# Editing a minibinder against an Actinomycetota thioredoxin family protein

Target, a thioredoxin family protein from Actinomycetota (possibly a single domain of it): MNVSRRGRRESNSKRRTPALVFVSQQSSGPSRRMESLVAWVKVTQKKRLRVIDVDADENPIVVRSLDVSRIPALVLIKDRRVLGRLEGRATGQQIDDLIRPHLAA

Starting design, a 75-residue minibinder: MTEIEREVLELRGLLPLYEGEFGRVFRRMLEEGKDVLSASEVARIFRAARRAGRSPEEVYRIFRRELRRARRAAA

Here is the predicted structure of the unmutated complex.
């Protein structure tokens, strides 16, 4: 009998799917390259990761509350905590390195 | 506040700071042109921090940052 199958789990009382917040700006050239990379992550990790697209100009509270200093930015959140971030242009490998340790198997 | 802003604040556990009683104090200060918080206003902020499960110091820092930005935008 598997204990994790029978036991009450903290995940059932709390939503544990991590959220990746993508902060971008249409006036920013570097944001366009990352839009493609993030869209790919959104599709491929649909069941294990929430992706939230944020236009910085329309959502200034997000920029301030997450302390985003450079756009584009990625901020990974789980359980009310920031698990990691990438600010400025990022590669697909950097994005994978950010999110992979926190995805459920 | 946009729907997206609300969602992100909720993910961080910060929504009570921006929407609740504490947000009303903040908006009133802007409308009245106040530079200094009264003791009762500070106490309200700190109680909101406790309800949100945040340290008062973190919440106070957030509040001051928001106030400075709002005044710069209004100037």
């Amino acid at each position: 009998m598997n204990v994790s199958r029978r036991g009450r789990r903290e995940s059932n009382s709390k939503r544990r799917t991590p959220a990746l917040v993508f902060v971008s700006q249409q006036s920013s050239g570097p944001s366009r390259r990352m839009e493609s990379l993030v869209a790919w992550v959104k599709v491929t990790q649909k069941k294990r990761l929430r992706v939230i697209d944020v236009d910085a100009d329309e959502n200034p509270i997000v920029v301030r509350s997450l302390d985003v200093s450079r756009i584009p930015a990625l901020v990974l959140i789980k359980d009310r905590r920031v698990l990691g971030r990438l600010e400025g242009r990022a590669t697909g490998q950097q994005i994978d390195d950010l999110i992979r340790p926190h995805l459920a198997a | 506040m946009t729907e997206i802003e609300r969602e992100v604040l909720e993910l961080r556990g910060l929504l009570p700071l921006y929407e609740g009683e504490f947000g009303r104090v903040f908006r009133r200060m802007l409308e009245e042109g106040k530079d200094v918080l009264s003791a009762s206003e500070v106490a309200r902020i700190f109680r909101a921090a406790r309800r949100a499960g945040r340290s008062p110091e973190e919440v106070y820092r957030i509040f001051r940052r928001e106030l400075r930005r709002a005044r710069r935008a209004a100037a």

The site centred on a target helix carrying I61, V62, R64, S65 and L66, flanked by N59 and D67. Nearby strands added the nonpolar A19, I52, V54, I77 and V82, along with the charged R50. The starting binder laid helix 1 across this surface, while helix 5 reached target R64 and D67.

Every structure and outcome below reflects a computed picture of the interface, and none was measured. Each step edited the current lead, which at first was the starting design.

## 1. E5F and V8W

Together, E5F and V8W gave a large predicted loss and were dropped. Binder E5 had hydrogen-bonded to the backbone of target I61, and binder V8 had nestled against target V21, V62 and L66. The variant could not be placed reliably. Two aromatic rings may have been too bulky for this face of helix 1.

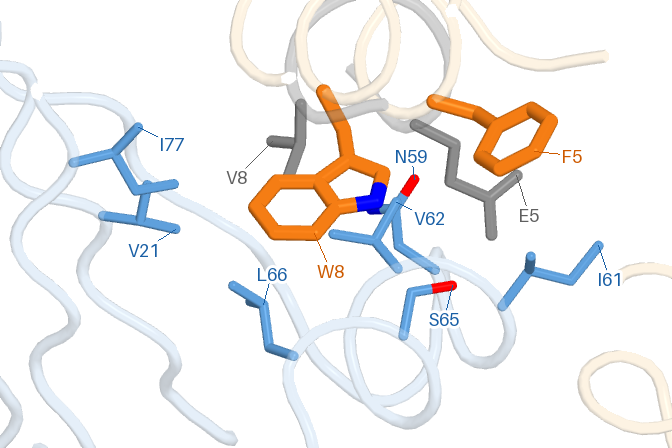
V8W and E5F near target N59, I61, V62 and L66, with old side chains in gray, new ones in orange and target residues in blue. In every panel, a dashed line is a polar contact in that particular model; the text counts only contacts that most of the models share.

## 2. I4R and R12L

I4R with R12L left predicted binding about the same, so the current lead stayed. Binder R4 kept the isoleucine's contacts with target V54 and N59, and added I52 and a hydrogen bond to the D53 backbone. Binder L12 still met target L66 and I77 but gave up V82 and the hydrogen bond to the R80 backbone. Gains and losses may have cancelled.

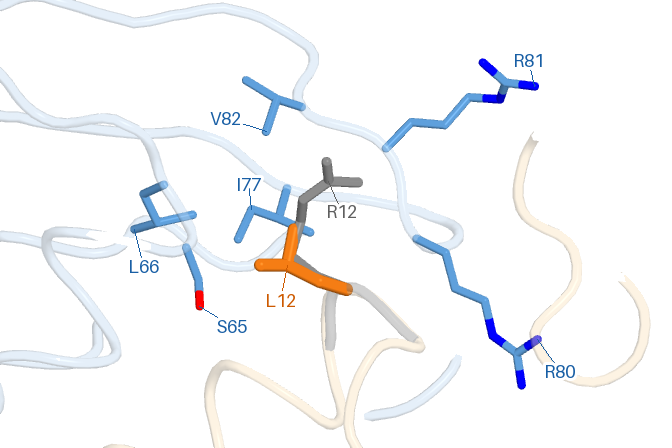
R12L beside target L66, I77, R80 and V82.

## 3. R54L and E66D

R54L and E66D made little difference to expected affinity and were not kept. Binder R54, in a loop, had only grazed target R80, and leucine found no lasting contact. In helix 5, binder D66 preserved the salt bridge to target R64, suggesting that a shorter acid could do the same job.

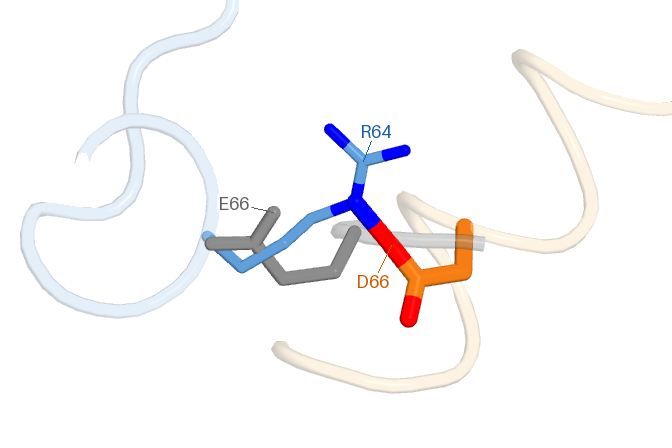
E66D beside target R64, with the old binder laid onto the new pose.

## 4. E5R and R69Q

The pair E5R and R69Q was predicted to diminish binding and was set aside. Binder R5 still lay against target I61 and V62 but lacked the glutamate's hydrogen bond, while binder Q69 lost steady contact with target R64. The binder shifted, bringing its L30 and K34 to target R64 and shedding some helix 1 contacts. The missing hydrogen bond may have loosened that helix.

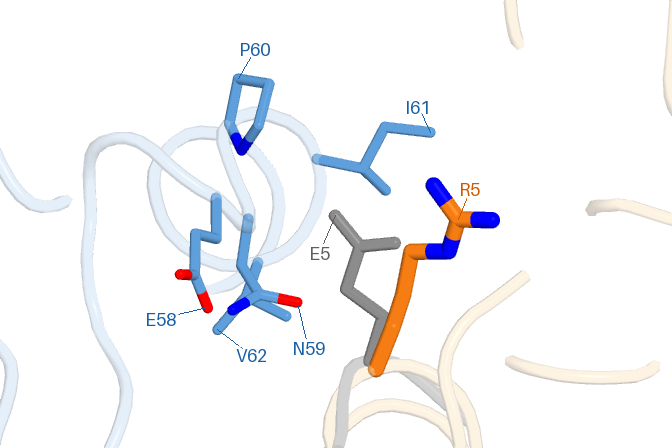
E5R near target N59, I61 and V62.

## 5. V8F and L11V

V8F and L11V were expected to reduce affinity sharply and were discarded. Binder V8 and L11 had covered a nonpolar patch including target A19, V62 and L66, and no dependable pose emerged after the edits. Crowding at position 8 would fit step 1 as well, though neither step changed that residue alone.

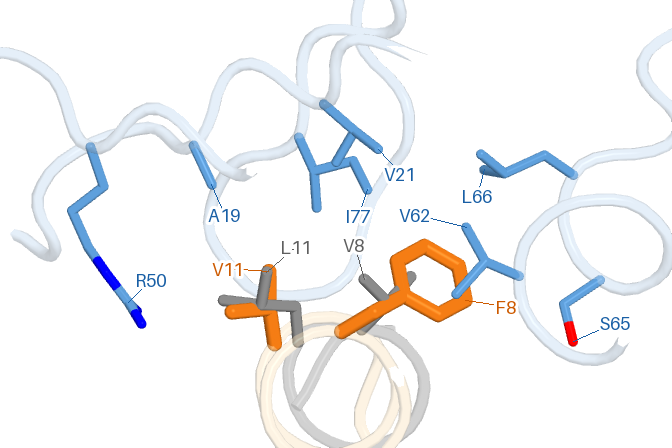
V8F and L11V among target A19, V21, V62 and L66.

## 6. L11M and G13F

A large predicted loss followed L11M and G13F, leaving the current lead in place. Binder L11 had rested on target A19, and binder G13 had just brushed target R80. The variant's placement was uncertain. Glycine allows backbone angles that phenylalanine disfavors, so the turn after helix 1 may have been strained.

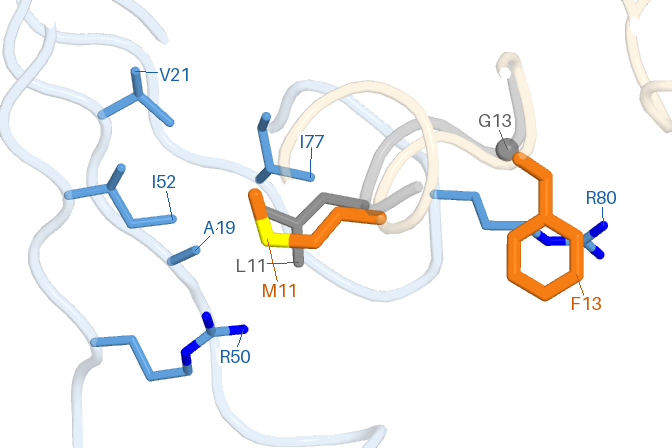
L11M and G13F near target A19, I77 and R80.

## 7. E5L and R12D

E5L with R12D was predicted to diminish binding greatly and was rejected. No trustworthy pose remained to inspect. The edits removed the side chains that had hydrogen-bonded to the target backbone at I61 and R80. Aspartate would also have put a charge near nonpolar target L66 and I77, probably a poor match.

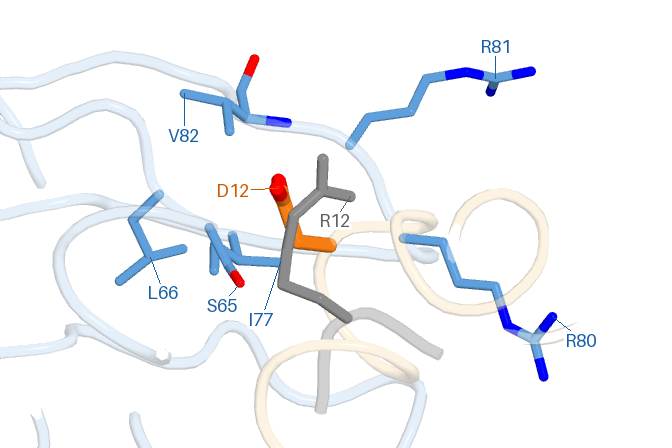
R12D beside target L66, I77, R80 and V82.

## 8. G13W and E66Q

Combining G13W and E66Q brought a large predicted loss, and neither was kept. The variant had no well-defined position on the target. Neutral glutamine could not reproduce binder E66's salt bridge to target R64, and a bulky ring again replaced the loop glycine. Either could have been responsible.

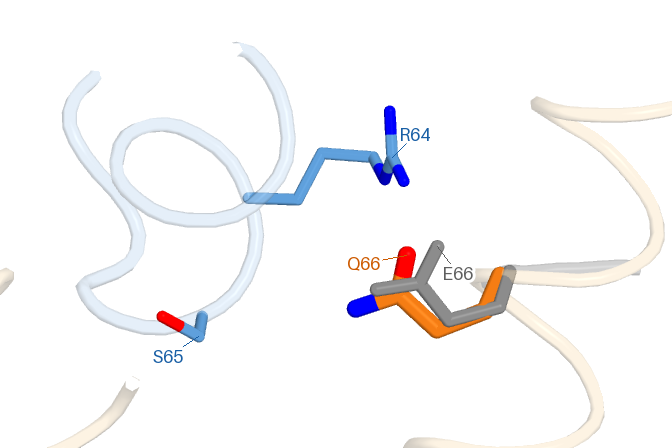
E66Q near target R64 and S65, with the variant laid onto the earlier design's pose.

## 9. R12K and L14R

R12K and L14R were expected to reduce affinity substantially and were dropped. Binder R12 had stretched across target L66, I77 and V82, whereas binder L14, in helix 2, had only skimmed target S65. With no reliable pose, the cause stayed open. Lysine may have covered the nonpolar patch less well, or losing L14 may have disturbed the binder's own packing.

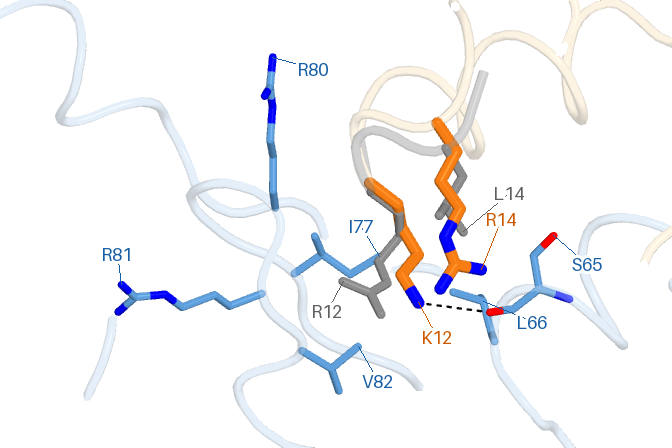
R12K and L14R near target S65, L66, I77 and R80.

## 10. E5D and E7A

E5D plus E7A produced a large predicted loss and went no further. The variant could not be positioned with confidence. Alanine removed the acid that had paired with target R50, and aspartate at binder position 5, despite keeping the charge, may have been too short to reach the target I61 backbone.

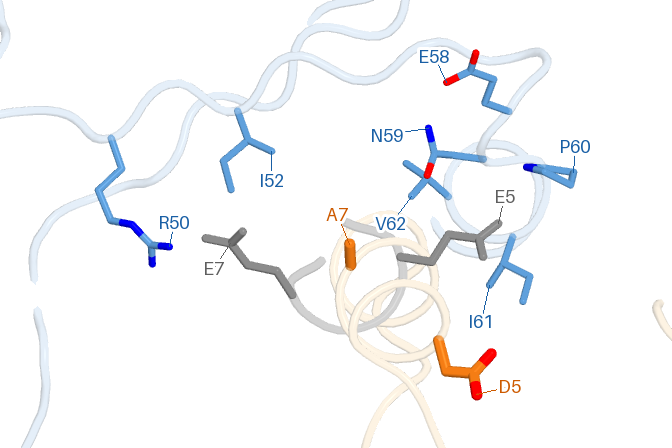
E5D and E7A near target R50, I52, N59 and I61, with the variant laid onto the earlier design's pose.

## 11. R12L and R69Q

R12L and R69Q were predicted to boost binding, and the variant became the current lead. Binder L12 gave target L66 and I77 a wholly nonpolar partner. Binder Q69 still touched target R64, without the arginine's like charge. Both changes made chemical sense, but each had appeared with another partner without a gain (steps 2 and 4), so neither could be credited alone.

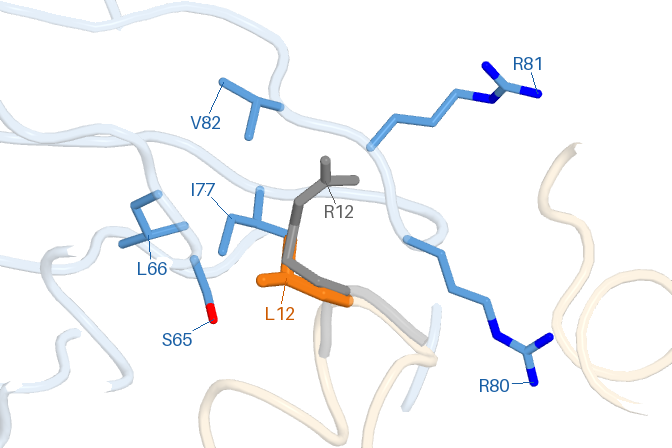
R12L with target S65, L66, I77 and V82.

## 12. A48R and R64L

The binder edits A48R and R64L gave a large predicted gain and were carried forward. Neither position, in helices 4 and 5 respectively, had a lasting target contact before or after, so direct contacts did not explain the result.

Elsewhere, binder L11 reached target I77, binder Y18 hydrogen-bonded to target S65, and the binder L30 backbone hydrogen-bonded to target R64. That arginine lost its salt bridge with binder E66 and its contact with binder Q69. The edits may have changed how the binder's helices settled together.

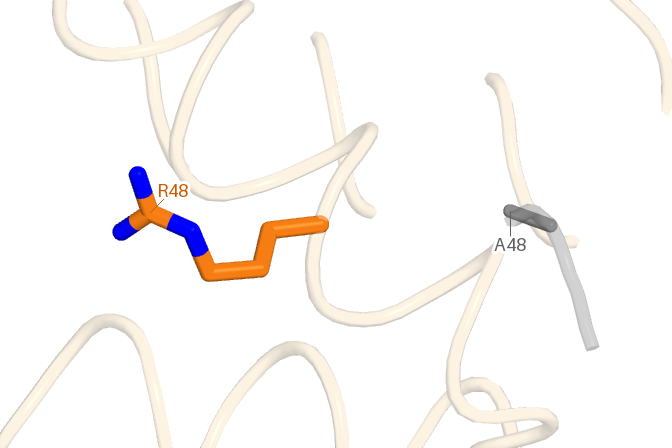
A48R, with the old binder laid onto the new pose and no target residue close enough to draw.

## 13. K34R and R61E

With K34R and R61E, expected affinity was essentially unchanged, and the current lead remained. Binder K34, in helix 3, had leaned against target R64. Arginine kept that contact while bringing the positive charges close together. Binder position 61 had no steady target contact in either form.

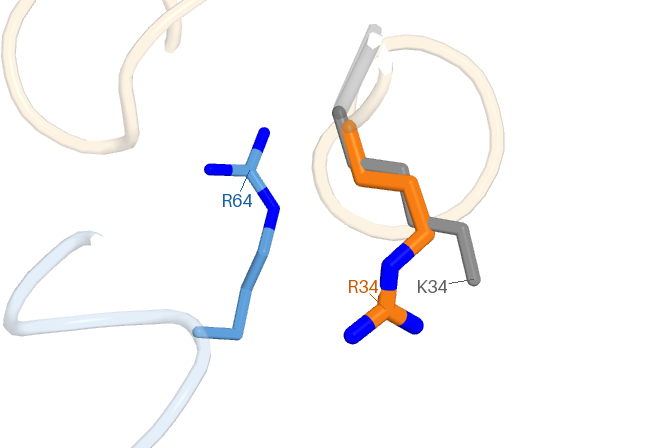
K34R beside target R64.

## 14. K34P and V42A

K34P and V42A were predicted to diminish binding severely and were discarded. Binder P34 still touched target R64, and binder A42 lost only a glancing contact with it. Such small changes hardly explained the outcome. Proline may have distorted helix 3, or the smaller alanine may have left a gap within the binder.

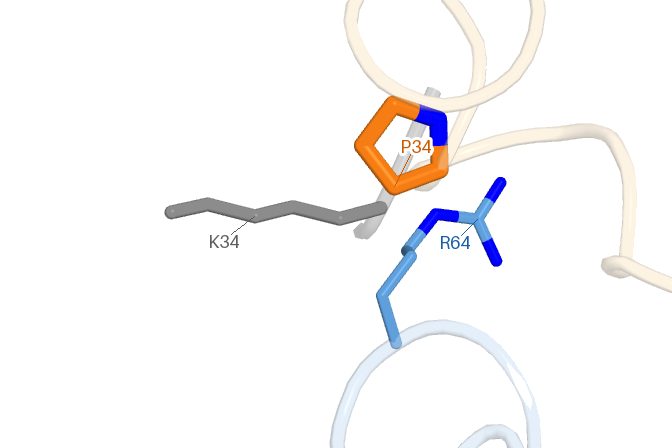
K34P beside target R64.

## 15. E7V and A39E

E7V and A39E led to a large predicted loss and were not adopted. Binder V7 lacked the salt bridge to target R50. Binder A39, in helix 4, had sat against target S65 with a backbone hydrogen bond to target D67, whereas glutamate made only faint contact with the target. Binder Y18, K34 and L37 also lost interactions with target S65 or R64. A longer, acidic side chain may have fitted poorly so near D67.

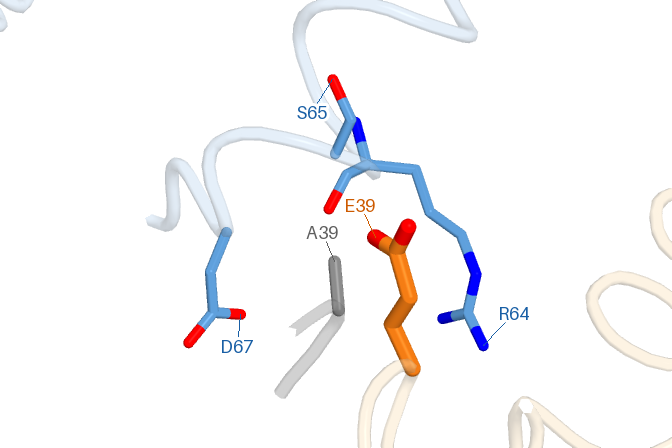
A39E near target R64, S65 and D67.

## 16. E7N and L11R

Predicted binding held about level after E7N and L11R, so neither was retained. Binder N7 lost the salt bridge to target R50. Binder R11 kept target A19, exchanged I77 for I52 and formed a backbone-to-backbone hydrogen bond with R80, although its charge lay near R50. Either the salt bridge was dispensable or the new contacts compensated.

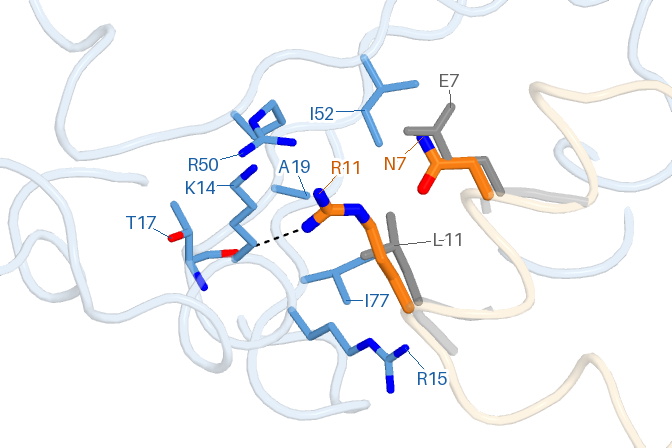
L11R and E7N among target A19, R50, I52 and I77.

## 17. K34R and A39K

K34R with A39K was expected to reduce affinity sharply and was rejected. Binder K39 gained a salt bridge to target D67 and a hydrogen bond to the target S65 backbone. However, binder R34 scarcely reached target R64, and the links from binder L11 to target I77 and binder Y18 to target S65 disappeared. Since K34R was tolerated in step 13, extra bulk at position 39 seemed the likelier cause.

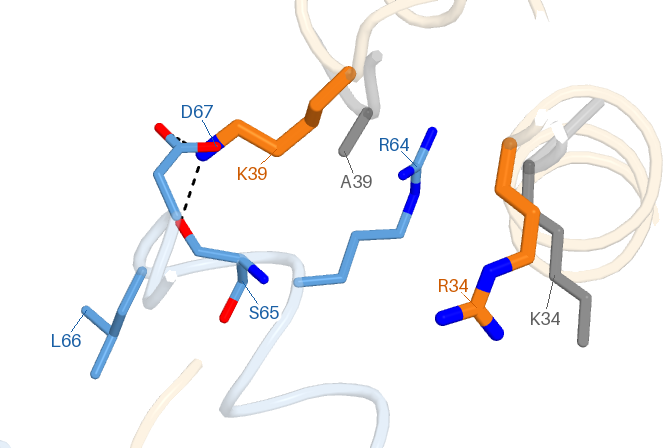
A39K and K34R near target R64, S65 and D67, with the old binder laid onto the new pose.

## 18. K34R and P56K

K34R and P56K were expected to enhance affinity, and both entered the current lead. Binder R34 lay against target R64 despite their like charges, binder position 56 made no steady target contact before or after, and binder Y18 lost its hydrogen bond to target S65. These contacts did not account for the gain. Replacing proline may have steadied helix 5, but P56K was never tried alone.

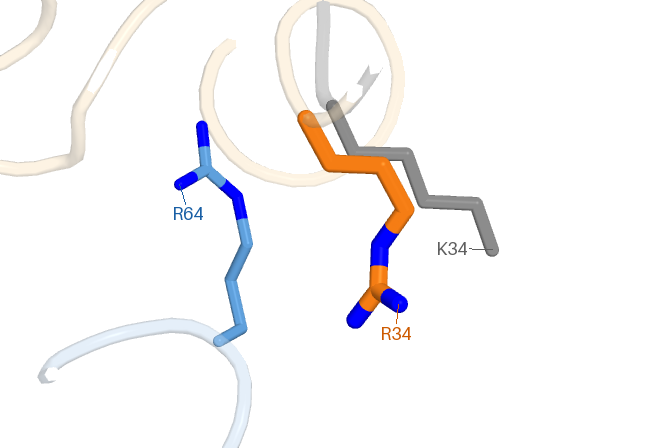
K34R next to target R64.

## 19. T2D and A39R

T2D and A39R resulted in a large predicted loss, and the current lead stood. Binder D2 lost the threonine's hydrogen bond to target N59, and neighboring binder M1 and I4 came away from target I61, V54 and N59. Binder R39 kept the alanine's contacts and added a hydrogen bond to the target S65 backbone. The loosened N-terminus, bulk at position 39, or both may have been responsible.

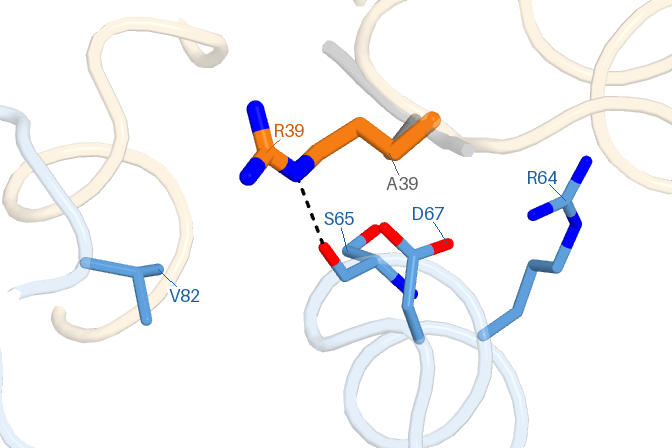
A39R near target R64, S65, D67 and V82.

## The resulting design

The best design came from step 18 and carried R12L, K34R, A48R, P56K, R64L and R69Q. It showed a large predicted gain over the start, with a confidently modelled interface.

Final sequence: MTEIEREVLELLGLLPLYEGEFGRVFRRMLEEGRDVLSASEVARIFRRARRAGRSKEEVYRIFLRELRQARRAAA

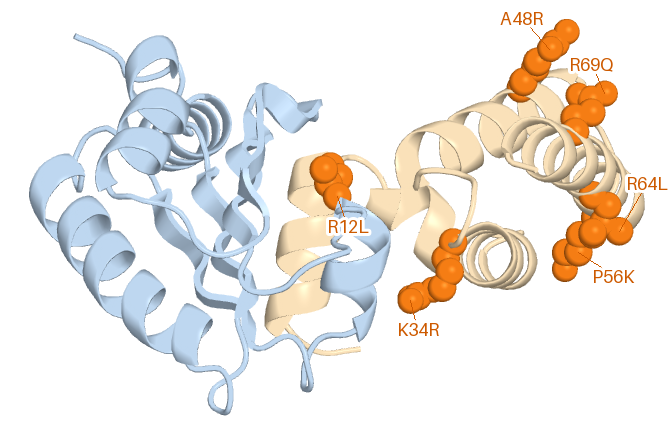
The whole final complex, with the target in pale blue, the binder in pale orange and side chains that differ from the start as orange spheres.

## What this target wants from a binder

The predictions favored a closely fitting helix 1 over the target's nonpolar surface: valine at binder position 8 against target V62 and L66, leucine at 12 against L66 and I77, and glutamate at 5 to hydrogen-bond with the I61 backbone. Binder T2 added a hydrogen bond to target N59. Binder positions 4, 7 and 11 accepted some polar replacements when new contacts accompanied them.

At target R64, S65 and D67, the favored designs used backbone hydrogen bonds from binder L30, L37 and A39, with a small side chain at 39 and a long one at 34. Edits away from the interface also featured in predicted gains, so the binder's own fold probably mattered.

The predictions argued against aromatic residues at binder positions 8 and 13, any tested replacement of E5, aspartate or lysine at 12, proline at 34 and long charged side chains at 39, even one that formed a salt bridge. Because all edits came in pairs, these preferences for single positions remained inferences.